Student: The target is PTS sugar transporter subunit IIB from Oscillospiraceae.

Target sequence: MDITSKKFNILACCAAGNGCCQLVSLKVKRVFTKLGLKCNVEANTVSVGKAIGQKYDVVYCSVSLEPQFADAKRKGAHVIPLKNIMSEAEIEEKTRAYLDELSKA

Starting nanobody, numbered sequentially: QVQLVESGGGLVQAGGSLRLSCAASGRTFSAYAFAWFRQAPGKEREFVAAVDRDDITVYADSVKGRFTISRDNAKNTVFLQMNSLKPEDTAVYYCAAWEDKDDYETSPPELYWGQGTQVTVSS

Modelled complex:
């Protein structure tokens, strides 16, 4: 797949409701911008995200929350679990792995 | 520590525009990321927009295309340009700031908050 012309729709979900999702959203968008890719990043609660995650190209969440996305995965959602949602380095590493896999399909 | 003071709120008719300012006092403004939140009476505080140290921005769906967050490092000021205002935008608007690091090794960063500025949009 040629990913360079695609605009990615991204969902960031985190357990903490006190601004954490917005921090993850900024970091994810920062990573996509560094990679020269277009994206739209939205943040939402896990309870909403687990119901609508399949509408996005990719969902970022903490590893502890990943099981809650089981139904979304069955409906076609791609979920990237993060050990440290506050780590730009981890977000970049796992985003590159996802994009590499996507470009081979 | 950083101290934040919001200004620019007021009464405006639906369809109008306002520009909010958040003046930050502190030595390292350029190392901070900033956000706007809002809280309407009887509702929970909600995210509006954020900007990081390199001008990467994210927006809530409800304001995308109508609001623009920006920062001016020379003036130590963050702005929220609000266009096409609707009555549902009526709220107290809060500026928030945090140290913008590549990684937060032990915990989420501490958020610093302003006192808020009232925006009222009449129908």
């Amino acid at each position: 797949m040629d990913i360079t012309s695609k605009k990615f729709n991204i969902l960031a979900c985190c357990a903490a409701g006190n601004g954490c999702c917005q921090l993850v959203s900024l970091k994810v968008k920062r990573v996509f911008t560094k990679l020269g890719l277009k994206c739209n990043v939205e943040a939402n609660t896990v309870s909403v995200g687990k119901a609508i995650g399949q509408k996005y190209d990719v969902v970022y969440c903490s590893v502890s929350l990943e099981p809650q996305f089981a139904d979304a995965k069955r409906k076609g959602a791609h979920v990237i679990p993060l050990k440290n949602i506050m780590s730009e380095a981890e977000i970049e590493e796992k985003t590159r792995a996802y994009l590499d896999e996507l470009s081979k399909a | 520590q950083v101290q934040l003071v919001e200004s620019g709120g007021g009464l405006v008719q639906a369809g109008g525009s306002l520009r909010l300012s958040c003046a930050a006092s502190g030595r390292t403004f350029s190392a901070y990321a900033f956000a706007w939140f809002r809280q309407a009476p009887g509702k929970e505080r909600e995210f509006v927009a954020a900007v990081d140290r390199d001008d990467i921005t994210v927006y809530a769906d409800s304001v995308k295309g109508r609001f623009t967050i920006s920062r001016d490092n020379a003036k130590n000021t963050v702005f929220l340009q609000m266009n096409s205002l609707k009555p549902e935008d009526t709220a107290v608007y809060y500026c928030a700031a945090w140290e913008d690091k590549d990684d937060y090794e032990t915990s989420p960063p501490e958020l610093y908050w302003g006192q808020g500025t009232q925006v009222t949009v009449s129908s």

Tutor: Every structure and outcome here is a prediction, with no measured affinity behind it.

Student: The first trial changes the binder's Asp54 to Leu in CDR2 and Pro108 to Tyr in CDR3. How does it fare?

Tutor: It scores above the start, and both substitutions are carried into the incumbent, the best design so far. Proline only grazes the target's Met86, whereas the larger tyrosine rests against the target's Cys20 and Ile85. Leu54 still lies against the target's Arg30 but gives up the salt bridge, and the binder's Asp100 gains one with that arginine. Better nonpolar contact may help, though neither substitution is tested alone.

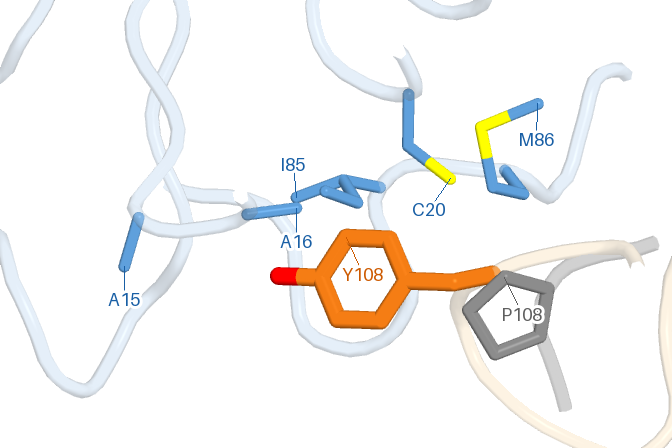
Pro108 to Tyr near the target's Cys20, Ile85 and Met86, with the old side chain gray, the new one orange and target residues blue. In every panel, a dashed line is a polar contact in that particular model; the text counts only contacts that most of the models share.

Student: What about Trp98 to Ser with Tyr108 to Phe, both in CDR3?

Tutor: That pair scores below the incumbent. Tryptophan covers the target's helical Leu23 and Leu26, while little serine hardly reaches Leu23. Phe108 adds contact with the target's Val24 and Met86, so I suspect the lost tryptophan, although the effects cannot be separated.

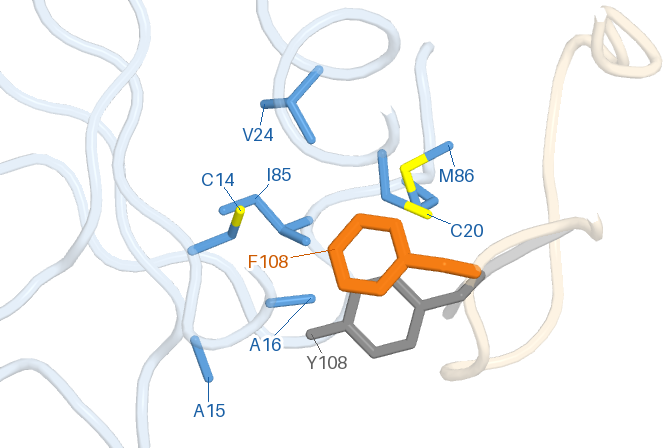
Tyr108 to Phe beside the target's Cys20, Val24, Ile85 and Met86.

Student: And Ser107 to Asp in CDR3?

Tutor: It scores about level, so the incumbent stays. Both side chains merely skim the target's loop from Asn84 to Met86, and aspartate comes near the target's Lys83 without forming a salt bridge.

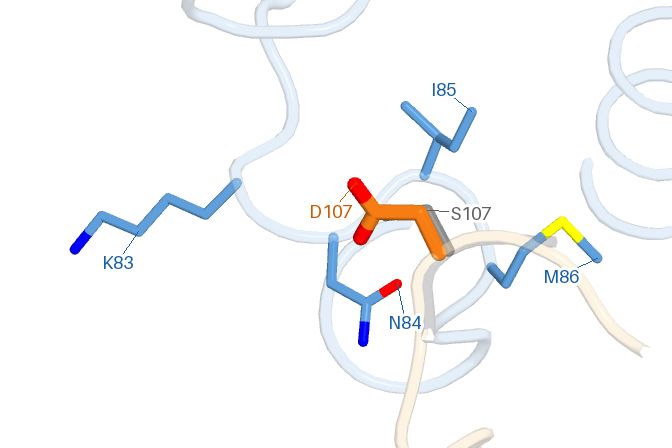
Ser107 to Asp alongside the target's Lys83 through Met86.

Student: Suppose CDR2's Arg53 goes to Asp, and Trp98 to Met.

Tutor: The result scores far below the incumbent. Asp53 turns a like-charge encounter with the target's Arg30 into a salt bridge, but the binder's Asp100 loses its own bridge there. Methionine keeps the target's Leu23 and lets go of Leu26, and CDR3 loses backbone hydrogen bonds to the target's Lys27 and Glu88. Either substitution could be responsible, and an attractive new charge pair does not save the design.

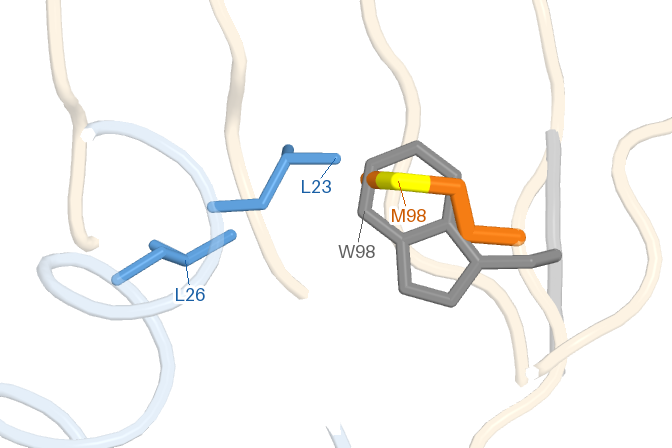
Trp98 to Met by the target's Leu23 and Leu26, with the old binder laid onto the new pose.

Student: What happens with Ala33 to Gly in CDR1, together with Ser107 to Asp?

Tutor: This scores above the incumbent and replaces it, carrying both forward. Neither alanine nor glycine has a steady target contact, and Asp107 only brushes the target's Ile85 and Met86. Since Asp107 alone made no difference, the gain seems to need Gly33, by itself or in combination. The contacts do not explain why.

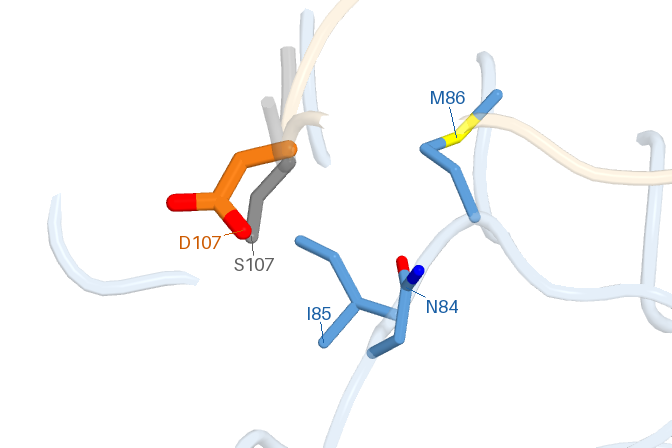
Ser107 to Asp near the target's Asn84, Ile85 and Met86.

Student: How about Asp103 to His and Tyr104 to Val in CDR3?

Tutor: Together they score far below the incumbent. Asp103 hydrogen-bonds to the target's Ser87 and the backbone of Glu88 and Ala89, at the start of a helix, where an acidic group is often at home. Histidine retains only a faint touch on Ala89. Val104 still meets the target's Met86 but lacks the backbone hydrogen bond to Asn84, and the binder's Asp102 loses its bonds to the target's Lys27 and Glu88. The broken network is a likely cause, whichever substitution disturbs it more.

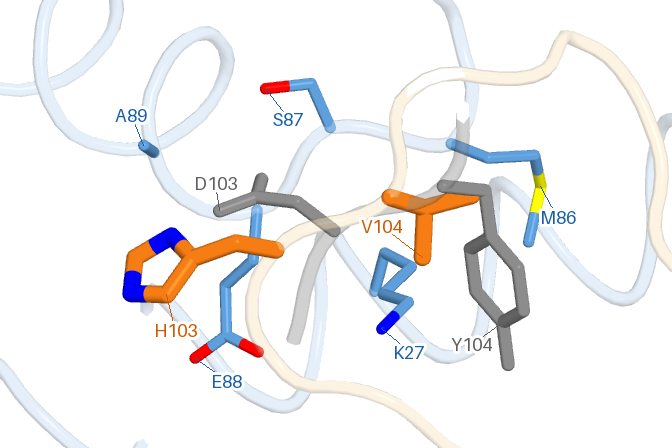
Asp103 to His and Tyr104 to Val with the target's Lys27 and Met86 through Ala89.

Student: Does Val58 to Ile in CDR2 matter?

Tutor: The variant scores roughly even with the incumbent and is not kept. Valine sits against the target's Ser25 and Leu26, isoleucine against Gln22 and Leu26, apparently an equal trade along the helix.

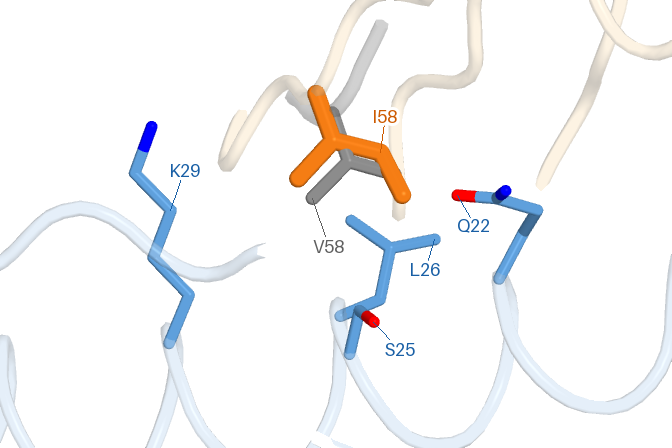
Val58 to Ile facing the target's Gln22, Ser25 and Leu26.

Student: And Thr106 to Ser in CDR3?

Tutor: It scores neither above nor below, so threonine stays. Either residue only just reaches the target's Asn84, leaving the missing methyl group little to affect.

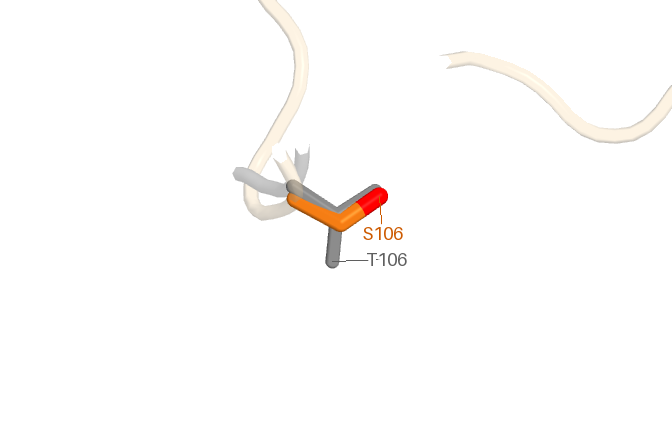
Thr106 to Ser, with no target residue close enough to be drawn.

Student: What if Asp52 to Glu in CDR2 accompanies Val58 to Ile?

Tutor: Then the design scores below the incumbent. Glu52 keeps the salt bridge with the target's Arg30 but no longer nestles against it, and the binder's Ile56 loses contact with the target's Leu26. Ile58 makes the same trade that was neutral alone, so the longer acid probably fits less well.

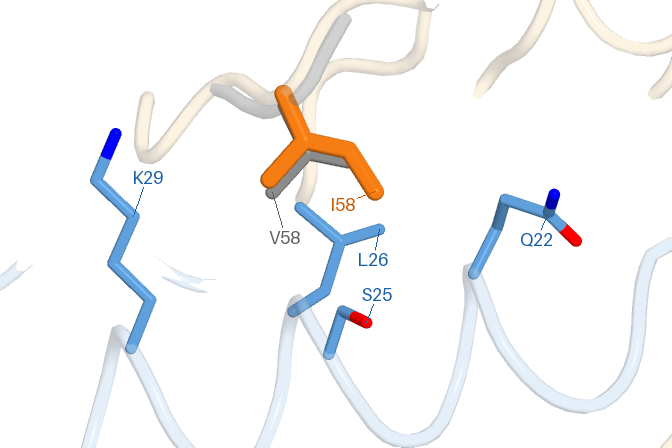
Val58 to Ile near the target's Gln22, Ser25, Leu26 and Lys29.

Student: Where does Val58 to Leu with CDR3's Lys101 to Arg land?

Tutor: It scores about the same, and neither is adopted. Leucine adds the target's Gln22 to valine's contacts, while the binder's Asp52 slips off the target's Leu26. Position 101 bonds to the target's Lys27 through its own backbone, which arginine supplies just as lysine does.

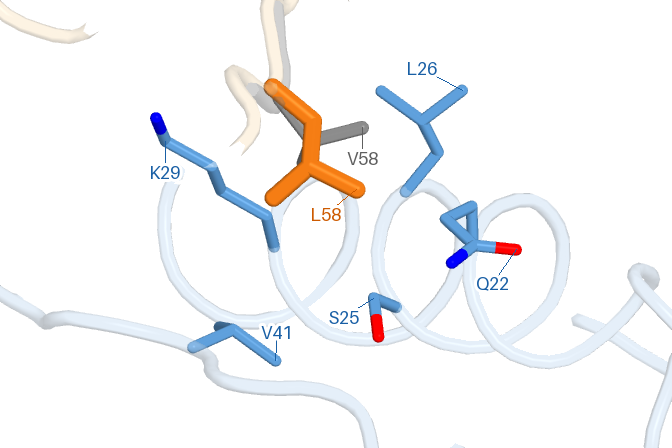
Val58 to Leu beside the target's Gln22, Ser25 and Leu26.

Student: What does Leu54 to Glu do?

Tutor: It scores on a par with the incumbent, which stands. Glutamate lies along the target's Arg30 as leucine does, without a salt bridge. Placing opposite charges nearby evidently does not guarantee a gain.

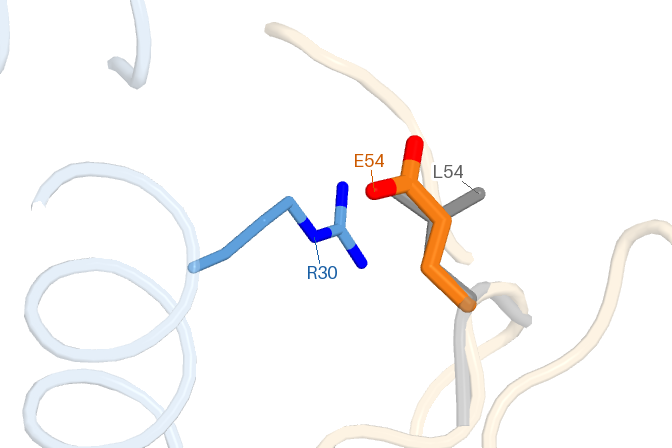
Leu54 to Glu next to the target's Arg30.

Student: How does Val58 to Ile fare with Asp102 to Ile in CDR3?

Tutor: Far below the incumbent is where it scores, and the complex cannot be modelled reliably. In the incumbent, Asp102 sits near the like-charged target Glu88, but it also forms a salt bridge with the target's Arg30 and backbone hydrogen bonds with Lys27 and Glu88. Isoleucine cannot pair with a charge and might reshape the loop. As Ile58 alone was tolerated, Ile102 is the likely cause.

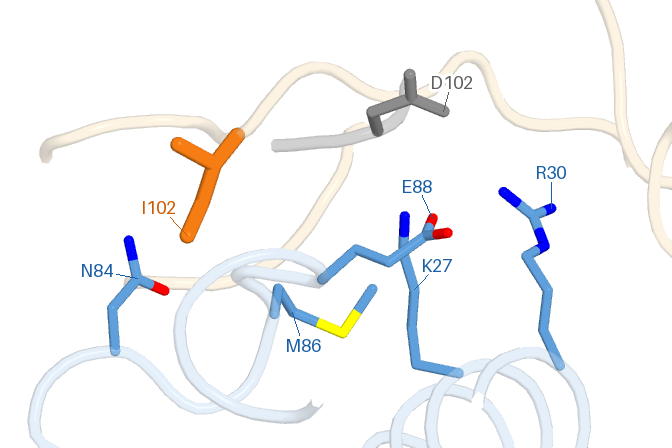
Asp102 to Ile near the target's Lys27, Arg30 and Glu88, with the variant laid onto the earlier design's pose.

Student: And Asp100 to Glu in CDR3?

Tutor: This one scores far below the incumbent. The salt bridge to the target's Arg30 survives, but the binder's Lys101 and Asp102 lose their backbone hydrogen bonds to the target's Lys27, and Asp102 its bond to Glu88. One extra methylene appears enough to displace the loop.

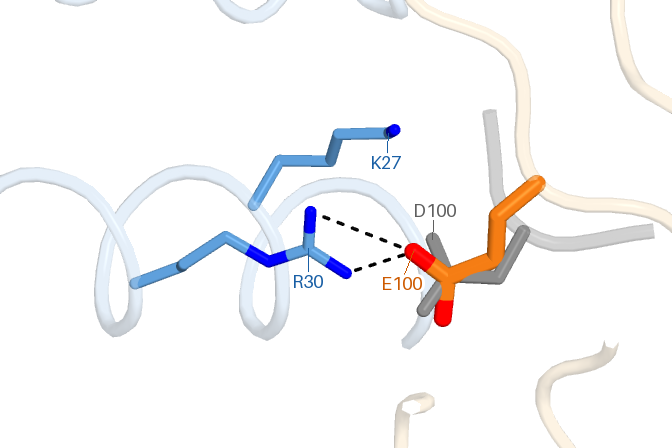
Asp100 to Glu with the target's Lys27 and Arg30.

Student: What comes of Asp52 to Leu?

Tutor: The design scores far below the incumbent, with no dependable placement on the target. Aspartate fits against the target's Leu26 and Arg30 while pairing with the arginine's charge. Leucine is similar in size but uncharged. Taken with the glutamate result, this suggests that both charge and short reach matter.

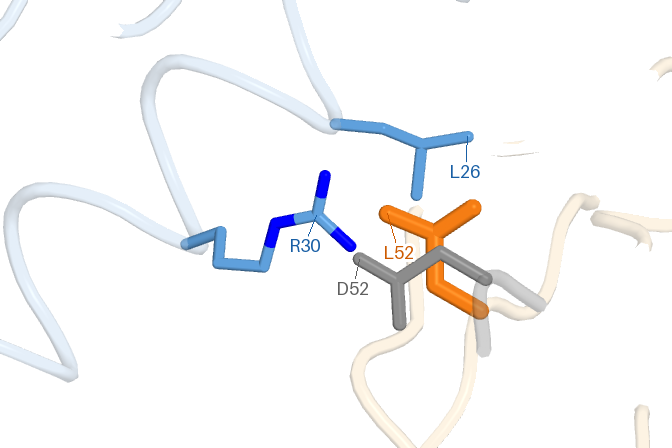
Asp52 to Leu by the target's Leu26 and Arg30.

Student: How about Tyr108 to Lys?

Tutor: Lysine scores below the incumbent's tyrosine. The ring's contact with the target's Cys20 disappears, leaving only a glancing touch on Met86. A flexible, charged chain seems a poor match for this largely nonpolar patch.

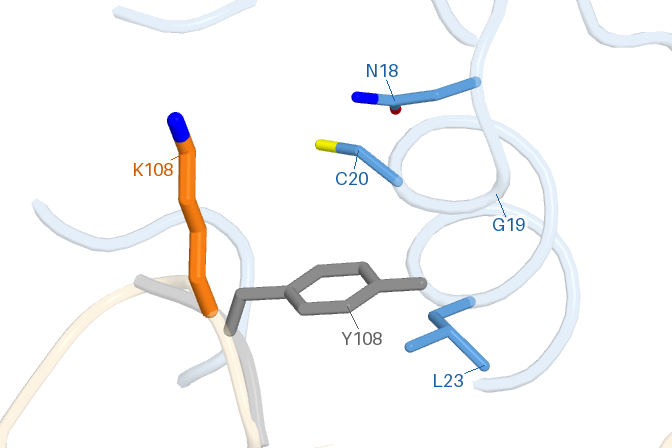
Tyr108 to Lys near the target's Asn18, Gly19, Cys20 and Leu23.

Student: And Asp103 to Glu?

Tutor: It scores above the incumbent and takes its place. Glutamate keeps the hydrogen bonds to the target's Ser87 and the Ala89 backbone, but drops the one to the Glu88 backbone, while the binder's Asp102 now settles against Glu88. The added length may let the loop seat better while keeping an acid at the helix start.

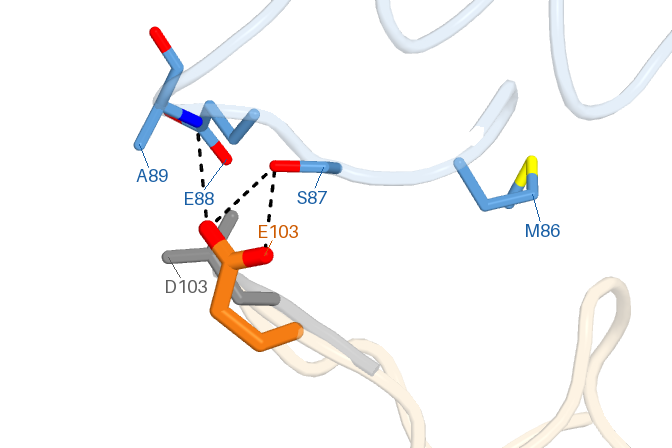
Asp103 to Glu beside the target's Met86, Ser87, Glu88 and Ala89.

Student: Which design is best overall?

Tutor: That one, which scores far above the start and has a confidently predicted interface. It carries Ala33 to Gly, Asp54 to Leu, Asp103 to Glu, Ser107 to Asp and Pro108 to Tyr.

Final sequence: QVQLVESGGGLVQAGGSLRLSCAASGRTFSAYGFAWFRQAPGKEREFVAAVDRLDITVYADSVKGRFTISRDNAKNTVFLQMNSLKPEDTAVYYCAAWEDKDEYETDYPELYWGQGTQVTVSS

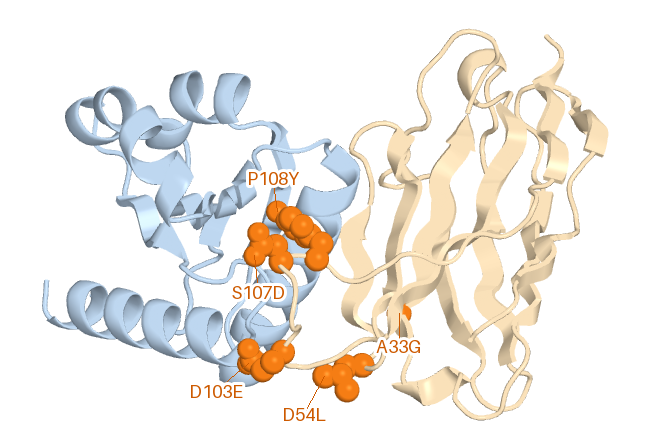
The final complex, with the target pale blue, the binder pale orange and side chains that differ from the start as orange spheres.

Student: So what does this target want from a binder?

Tutor: The predictions favor broad nonpolar cover, with the binder's Trp98 over the target's Leu23 and Leu26, and an aromatic ring at 108 against the target's Cys20, Ile85 and Met86. They favor short acids at binder positions 52, 100 and 102, around the target's Arg30 and Lys27, and the longer glutamate at 103 by the target's Ser87 and Ala89. Gly33 appears useful without touching the target, while binder positions 54, 58, 101, 106 and 107 tolerate the alternatives tried.

The predictions argue against lengthening Asp52 or Asp100, making 52 or 102 nonpolar, and placing lysine at 108. On less direct evidence, they also discourage shrinking Trp98, replacing the acid at 103 with histidine, and anything that disturbs CDR3's backbone hydrogen bonds to the target's Lys27 and Glu88.